A minibinder at a strand edge of a Uma2 family endonuclease

The starting design is a 70-residue minibinder that lays its second strand alongside a strand of its target, a Uma2 family endonuclease from Cyanobacteriota. All structures and binding outcomes described here are computed predictions, and none comes from an assay.

Target sequence: MSWADYQQLAASRGDRSTPRFKYADGYLSLKMPTFEHGQLDAIVADLLVAILNQQLRDYVRTTPVTLQIPEQAGIEPDHCFWLNDWAAVSGKSRIDLATDPPPDIAVEVDVTNFTNIGDYERFKVPEIWLIRGDGLTIFGLTFGGYAQTESSQFFPDIAIPKLYQQVMAAVAEGASPPRAIRSIL

Starting binder sequence: MSNDPHVMRTVIVYLKDGARIRAVVIGGNVDYSESPEGYIVVRFYDPNGELVFALPIPVANVESVERREQ

The predicted pose of the binder on its target:
């Protein structure tokens, strides 16, 4: 299917955030995120915001978000963060990667292992944070594609995967997500 | 149970131009039918069985349709 066909089908969604669309190379994929997707996304985003606020750092974040390379590809991560280039996207109503910077971090919640990290390579997103249950894996973009890394280049002194696992363990024991985050940080 | 929150349901529409539309739902349902107006309609349902989205595709563009569960 053409780019124009994809655009028309995506427009039929209207103002809804679901289903989530992915388009590349004439192929379209649609997925419906679950309530669990939304909960895990919210927890990791809240953890990240808490860290950024403690560090007194500027950022823009959004969910849901559509990233498009015009006439080529579109993808809809669960959450995006602009850390270095936040001012370039502040106050915008949409993101067009022909003229706007990519997010520094895209968050993907993957309940069934169907996410293909390689789909993000053309979008030039520096880091993909993949969420599977109580696990968080960071993938950094290299010349050869994405590679798993133990720490984020944006948080070099913080073991984000360990913090996320500790937060999820506290939530599993009955803490609210904000209480779990406060107790770990 | 058919609404198990871990079951993945997929509809793949194979288009005559060689492209594909892949629709995936986890914990809910996705299916298709042919409408009287000449469309293959792919329908997305939440875990409660409520229709949340419908994607009409002209039958004239469709080579075949596949549905699976995992």
């Amino acid at each position: 299917m053409s780019w124009a066909d994809y655009q028309q089908l995506a427009a039929s969604r209207g103002d809804r955030s679901t289903p989530r669309f992915k388009y590349a190379d004439g192929y379209l994929s649609l997925k419906m995120p679950t309530f669990e997707h939304g909960q895990l996304d919210a927890i990791v985003a809240d953890l990240l915001v808490a860290i950024l606020n403690q560090q007194l750092r500027d950022y823009v974040r959004t969910t849901p978000v559509t990233l498009q390379i015009p006439e080529q590809a579109g993808i809809e991560p669960d959450h995006c963060f602009w850390l270095n280039d936040w001012a370039a996207v502040s106050g915008k109503s949409r993101i067009d990667l022909a003229t706007d910077p990519p997010p520094d971090i895209a968050v993907e919640v993957d309940v069934t292992n169907f996410t293909n990290i390689g789909d993000y390579e053309r979008f030039k997103v520096p880091e993909i944070w993949l969420i599977r249950g109580d696990g968080l894996t960071i993938f950094g973009l290299t010349f050869g594609g994405y590679a798993q890394t133990e720490s984020s280049q944006f948080f070099p002194d913080i073991a984000i995967p360990k913090l996320y696992q500790q937060v999820m363990a506290a939530v599993a024991e009955g803490a609210s997500p904000p209480r779990a985050i406060r107790s770990i940080l | 149970m058919s609404n198990d929150p871990h079951v993945m349901r997929t509809v793949i529409v194979y288009l005559k131009d060689g492209a594909r539309i892949r629709a995936v739902v986890i914990g809910g349902n996705v299916d298709y039918s042919e409408s009287p107006e000449g469309y293959i309609v792919v329908r997305f349902y939440d875990p409660n069985g409520e229709l949340v989205f419908a994607l009409p595709i002209p039958v004239a563009n469709v080579e075949s349709v596949e549905r699976r569960e995992q």

Binder R20, R22 and V24 form a ladder of backbone hydrogen bonds with target L28, L30 and M32. Binder F44, V52, F53 and L55, on the fourth and fifth strands, cover nearby target side chains. Each design below alters the template, meaning the best binder so far, which stays the same unless a change is stated.

The first replacement is L55F, at a leucine touching target L9 and L30. The design is predicted to bind more tightly and becomes the template. The ring meets the same two leucines, so the contacts alone do not explain the gain.

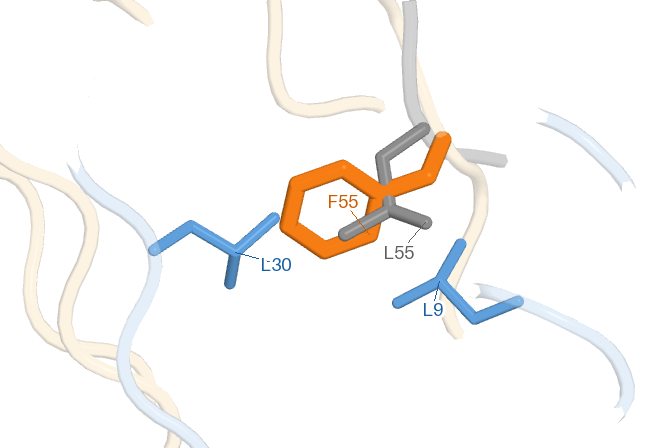
L55F beside target L9 and L30, with the old side chain gray, the new one orange and target residues blue. Throughout, dashed lines are the polar contacts of just the one model drawn; only those that persist from model to model count as bonds in the text.

F53Q replaces a ring lying against target L9, R13, P19 and F21. Binding is predicted to be much weaker. Glutamine hydrogen-bonds to target R16 but keeps only P19 of the former partners, suggesting that a polar bond cannot repay the lost nonpolar packing.

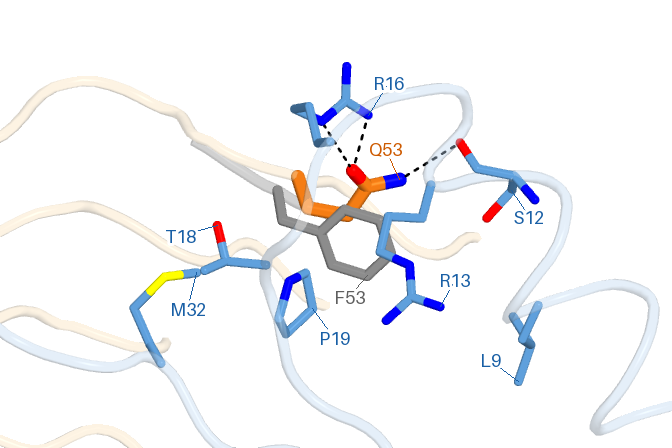
F53Q with target L9, R13, R16 and P19.

L15D puts an acid on the first strand, where leucine touches target M1. It is predicted to be tolerated, with no clear gain. Aspartate hydrogen-bonds to the backbone of that methionine, perhaps an even trade for the packing.

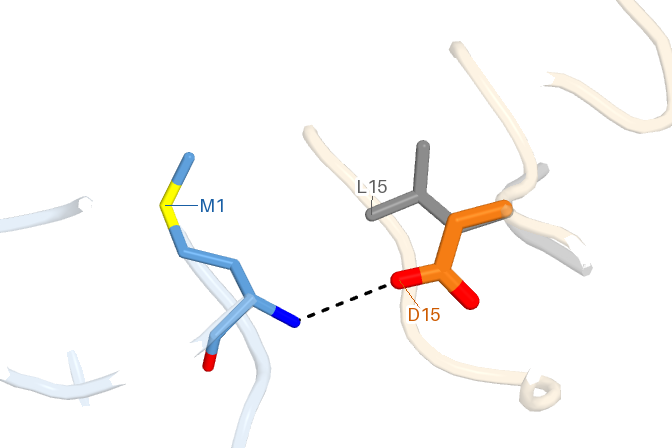
L15D beside target M1.

R22V and V25E together alter an arginine paired through its backbone with target L28 and L30, and a valine touching target M32. Predicted binding is essentially unchanged. These interactions all persist, plausibly because neither position needs its original side chain to make them.

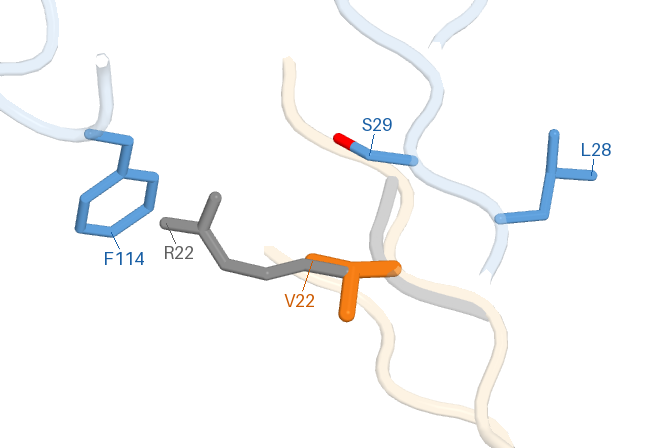
R22V with target L28, S29 and F114.

R22P changes the same arginine, alongside Y45S at a tyrosine with no lasting target contact. The pair is predicted to be severely damaging. Proline touches target S29 and keeps the bond to L30, but binder positions 20 and 22 both lose their bonds to target L28, and binder R20 leaves target Y27. Proline's lack of an amide hydrogen probably breaks the ladder, although Y45S may contribute.

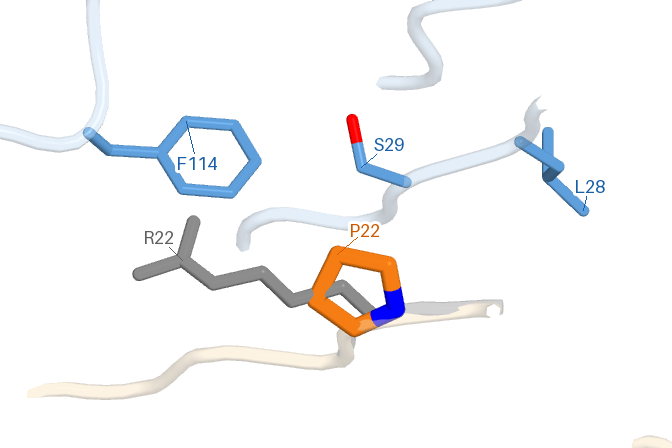
R22P with target L28, S29 and F114.

F53L substitutes leucine for the ring that meets target L9, R13, P19 and F21. The design is predicted to bind more weakly. Leucine reaches only P19, so hydrophobic character without the ring's breadth seems insufficient.

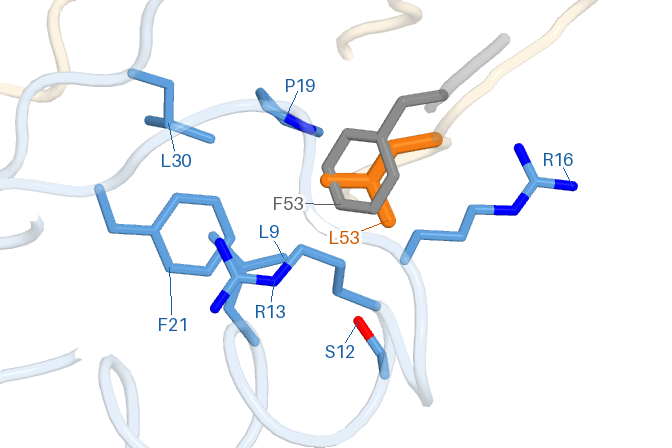
F53L among target L9, R13, P19 and F21.

R20D comes with F44W. The arginine rests on target Y27 and pairs with L28, while the phenylalanine covers target L30 and M32. Predicted binding is far weaker. No reliable bound arrangement emerges, leaving the effects of the charge reversal and the larger ring unresolved.

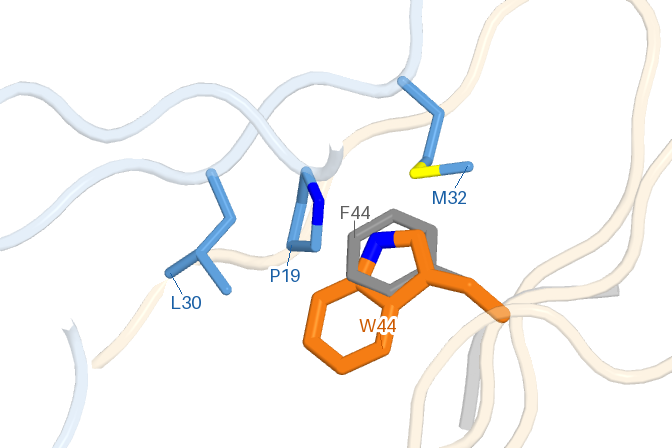
F44W with target P19, L30 and M32.

A23L and F55M change an alanine that grazes target L30 and the ring against target L9 and L30. The combination is predicted to be very damaging. The binder's placement becomes uncertain; crowding at position 23 is possible, but neither replacement is isolated.

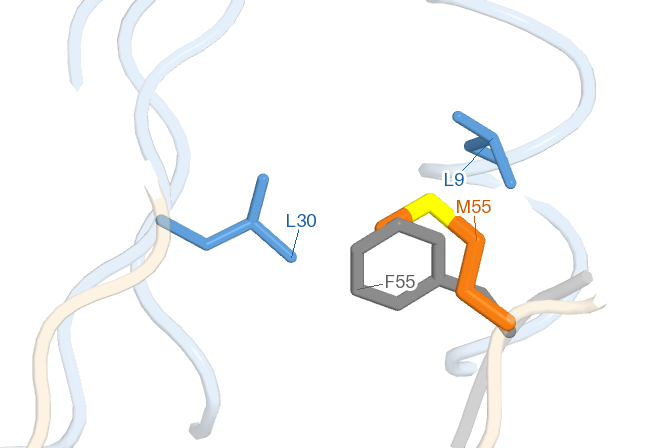
F55M beside target L9 and L30.

A23E alters that alanine near target L30, while F44L replaces the ring over target L30 and M32. This design is predicted to bind much more weakly. It has no dependable pose, so a buried charge and lost packing are only possible explanations.

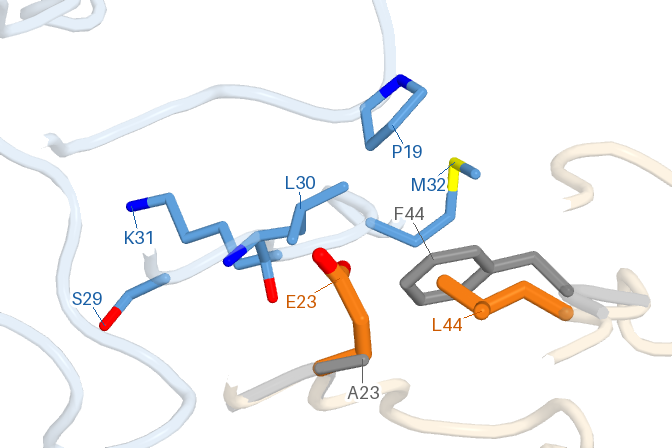
F44L and A23E, laid onto the earlier design's pose, with target P19, L30 and M32.

V52G and F53M change neighbors, one touching target M32 and the other target L9, R13, P19 and F21. A large loss of binding is predicted. The complex is too uncertain to interpret, though the result agrees with the other losses of the ring at position 53.

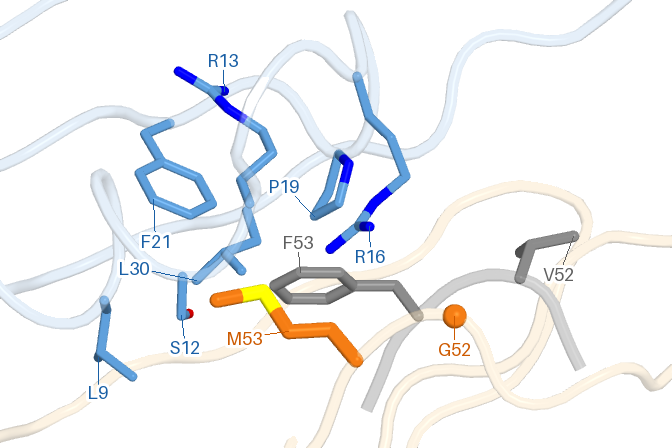
F53M and V52G with target R13, R16, P19 and F21.

I21W and R22W put tryptophans where isoleucine touches target M1 and arginine pairs with target L28 and L30. They are predicted to be strongly damaging. The binder finds no convincing position, perhaps because so much bulk obstructs strand pairing.

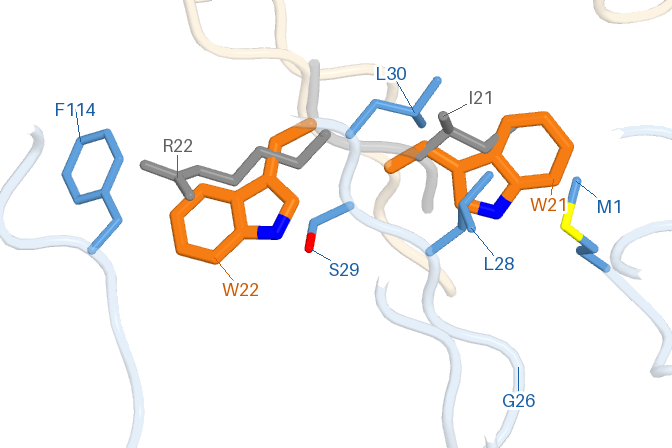
I21W and R22W with target M1, L28, S29 and F114.

A23F alone enlarges the alanine that lightly brushes target L30. Much weaker binding is predicted. The ring settles against that leucine and binder R22 gains a hydrogen bond to target S29, but binder F53 loses target R13. Every larger residue tried here accompanies a steep decline, which suggests limited room.

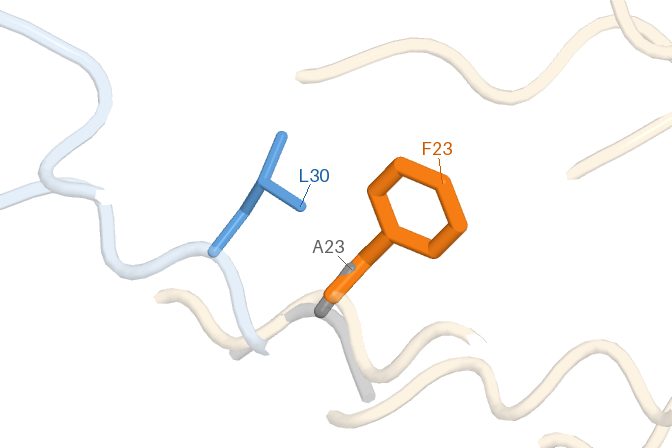
A23F beside target L30.

A19T replaces a second-strand alanine that scarcely reaches target M1 and G26. The design is predicted to bind far more tightly and becomes the template. Threonine hydrogen-bonds to the backbones of both residues and nestles against target G26 and Y27. Its hydroxyl and methyl groups probably suit a site offering both backbone polarity and a packing surface.

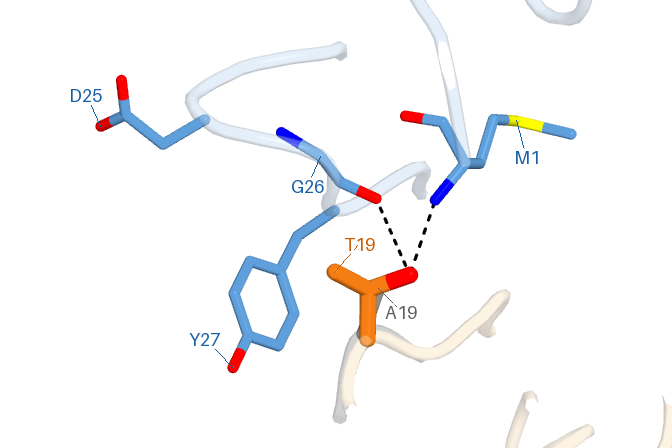
A19T with target M1, D25, G26 and Y27.

V52L lengthens a side chain resting on target M32. The replacement is predicted to be neutral. Leucine keeps that contact and apparently adds little.

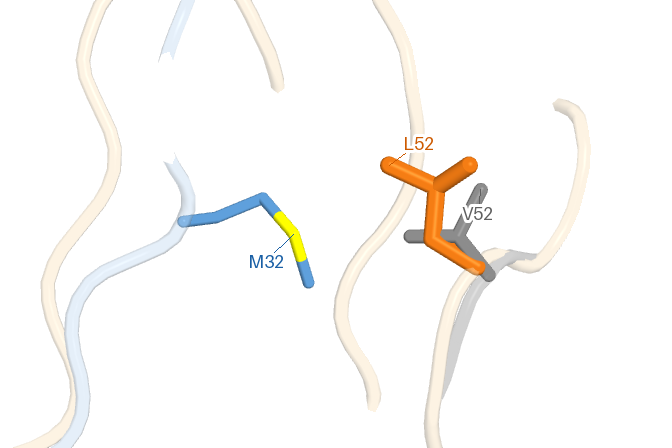
V52L beside target M32.

R22E is combined with F55G. In this template the arginine touches target F114 besides pairing with L28 and L30, and the ring meets target L9 and L30. The pair is predicted to be advantageous, and both replacements enter the template. Glutamate preserves the backbone bonds, while glycine only skims target L9. Elsewhere, binder M8 reaches target F114, binder F44 reaches target P19, and the backbone of binder V52 bonds to target R16. The interface may resettle enough to outweigh the lost ring, but neither replacement can be credited alone.

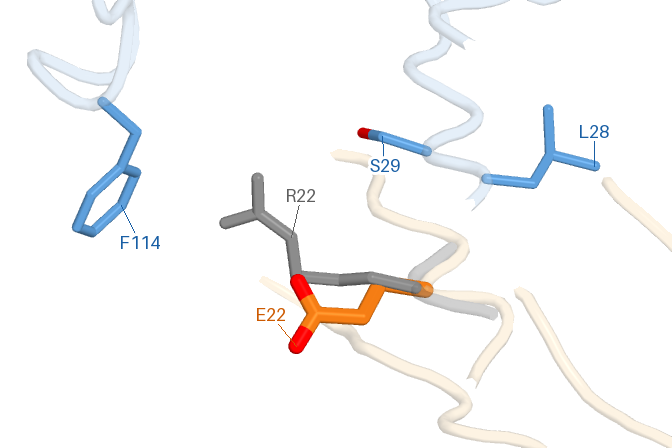
R22E with target L28, S29 and F114.

V24F and F53I alter a valine paired with target L30 and M32, and the ring now surrounded by target S12, R13, P19, F21 and L30. Predicted binding falls sharply. Binder F24 keeps the backbone bonds and adds packing against target L30, K31 and F114, but binder I53 holds no stable contact and V52 loses its bond to target R16. Given the single replacements at position 53, loss of that ring is the likelier cause.

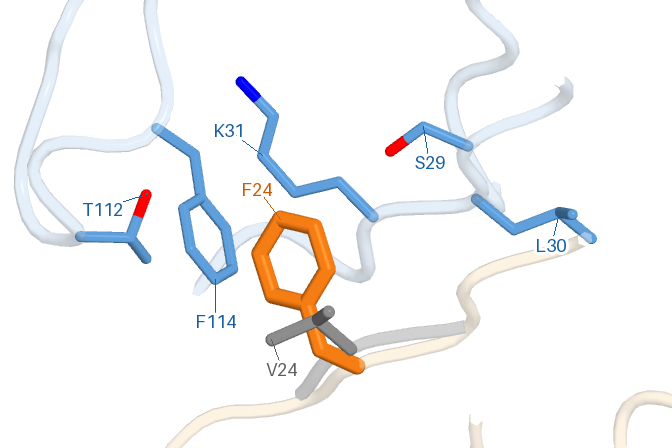
V24F with target L30, K31 and F114.

T19S removes a methyl group from the threonine that bonds to target M1 and G26 and lies against G26 and Y27. The design is predicted to bind more weakly. Serine retains the hydrogen bonds but loses the packing, implying that the methyl group contributes.

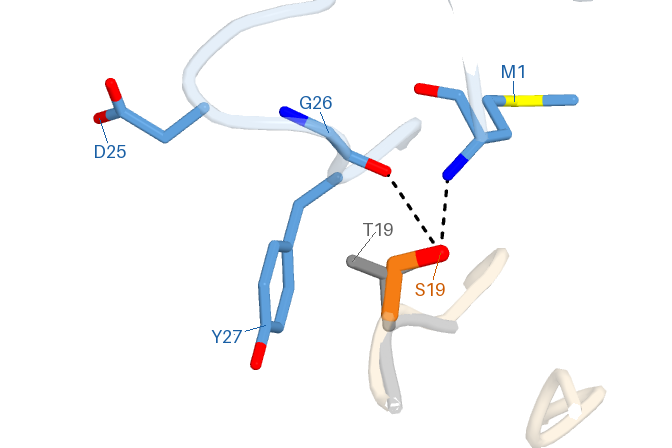
T19S with target M1, D25, G26 and Y27.

F44M and P56K replace the ring over target P19, L30 and M32 and a proline just within reach of target L9 and S12. They are predicted to be tolerated, without improving on the template. Methionine keeps the ring's partners, lysine only brushes target L9, and binder V52 gains contact with target T18. A flexible nonpolar chain can apparently serve at position 44.

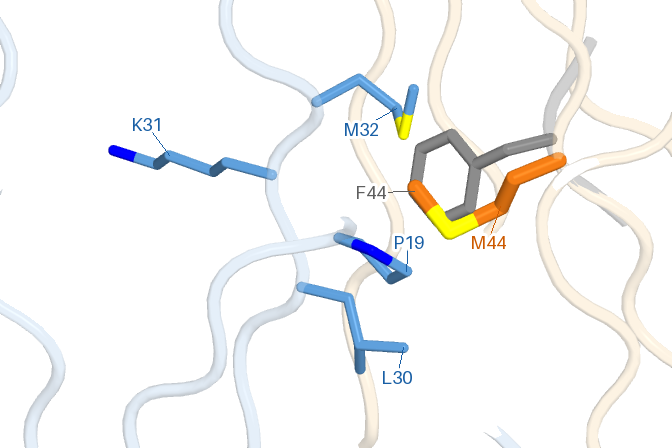
F44M with target P19, L30, K31 and M32.

The best design carries A19T, R22E and L55G relative to the start, with position 55 passing through phenylalanine. It is predicted to bind far more tightly than the starting design, and its interface is modelled with confidence.

Final binder sequence: MSNDPHVMRTVIVYLKDGTRIEAVVIGGNVDYSESPEGYIVVRFYDPNGELVFAGPIPVANVESVERREQ

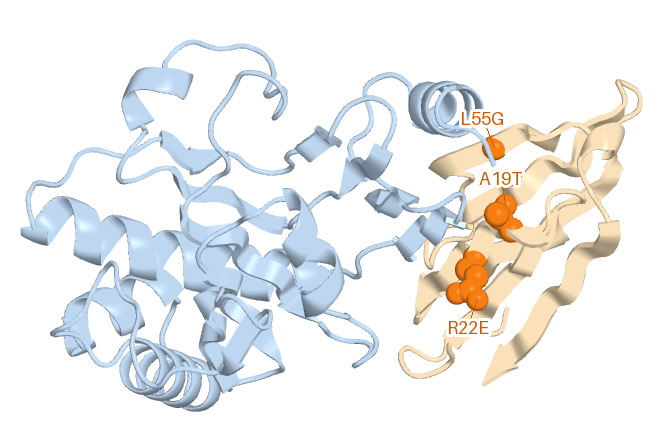
The final complex, with the target pale blue, the binder pale orange and side chains that differ from the start as orange spheres.

For this target, the predictions favor an unbroken backbone ladder from binder positions 20, 22 and 24 to target L28, L30 and M32. Binder position 22 accepts arginine, valine or glutamate, while position 23 does best as alanine. Threonine is favored at position 19, where it combines hydrogen bonds with packing around target G26, and phenylalanine at position 53, where it spans target R13, P19 and F21.

Nonpolar cover for target M32 can come from phenylalanine or methionine at binder position 44 and valine or leucine at 52. Position 55 prefers phenylalanine to leucine, yet can be glycine in company with binder E22. The predictions argue against losing the ring at 53 or enlarging position 23 and, less certainly because the evidence comes from paired replacements, against proline or adjacent tryptophans in the pairing strand.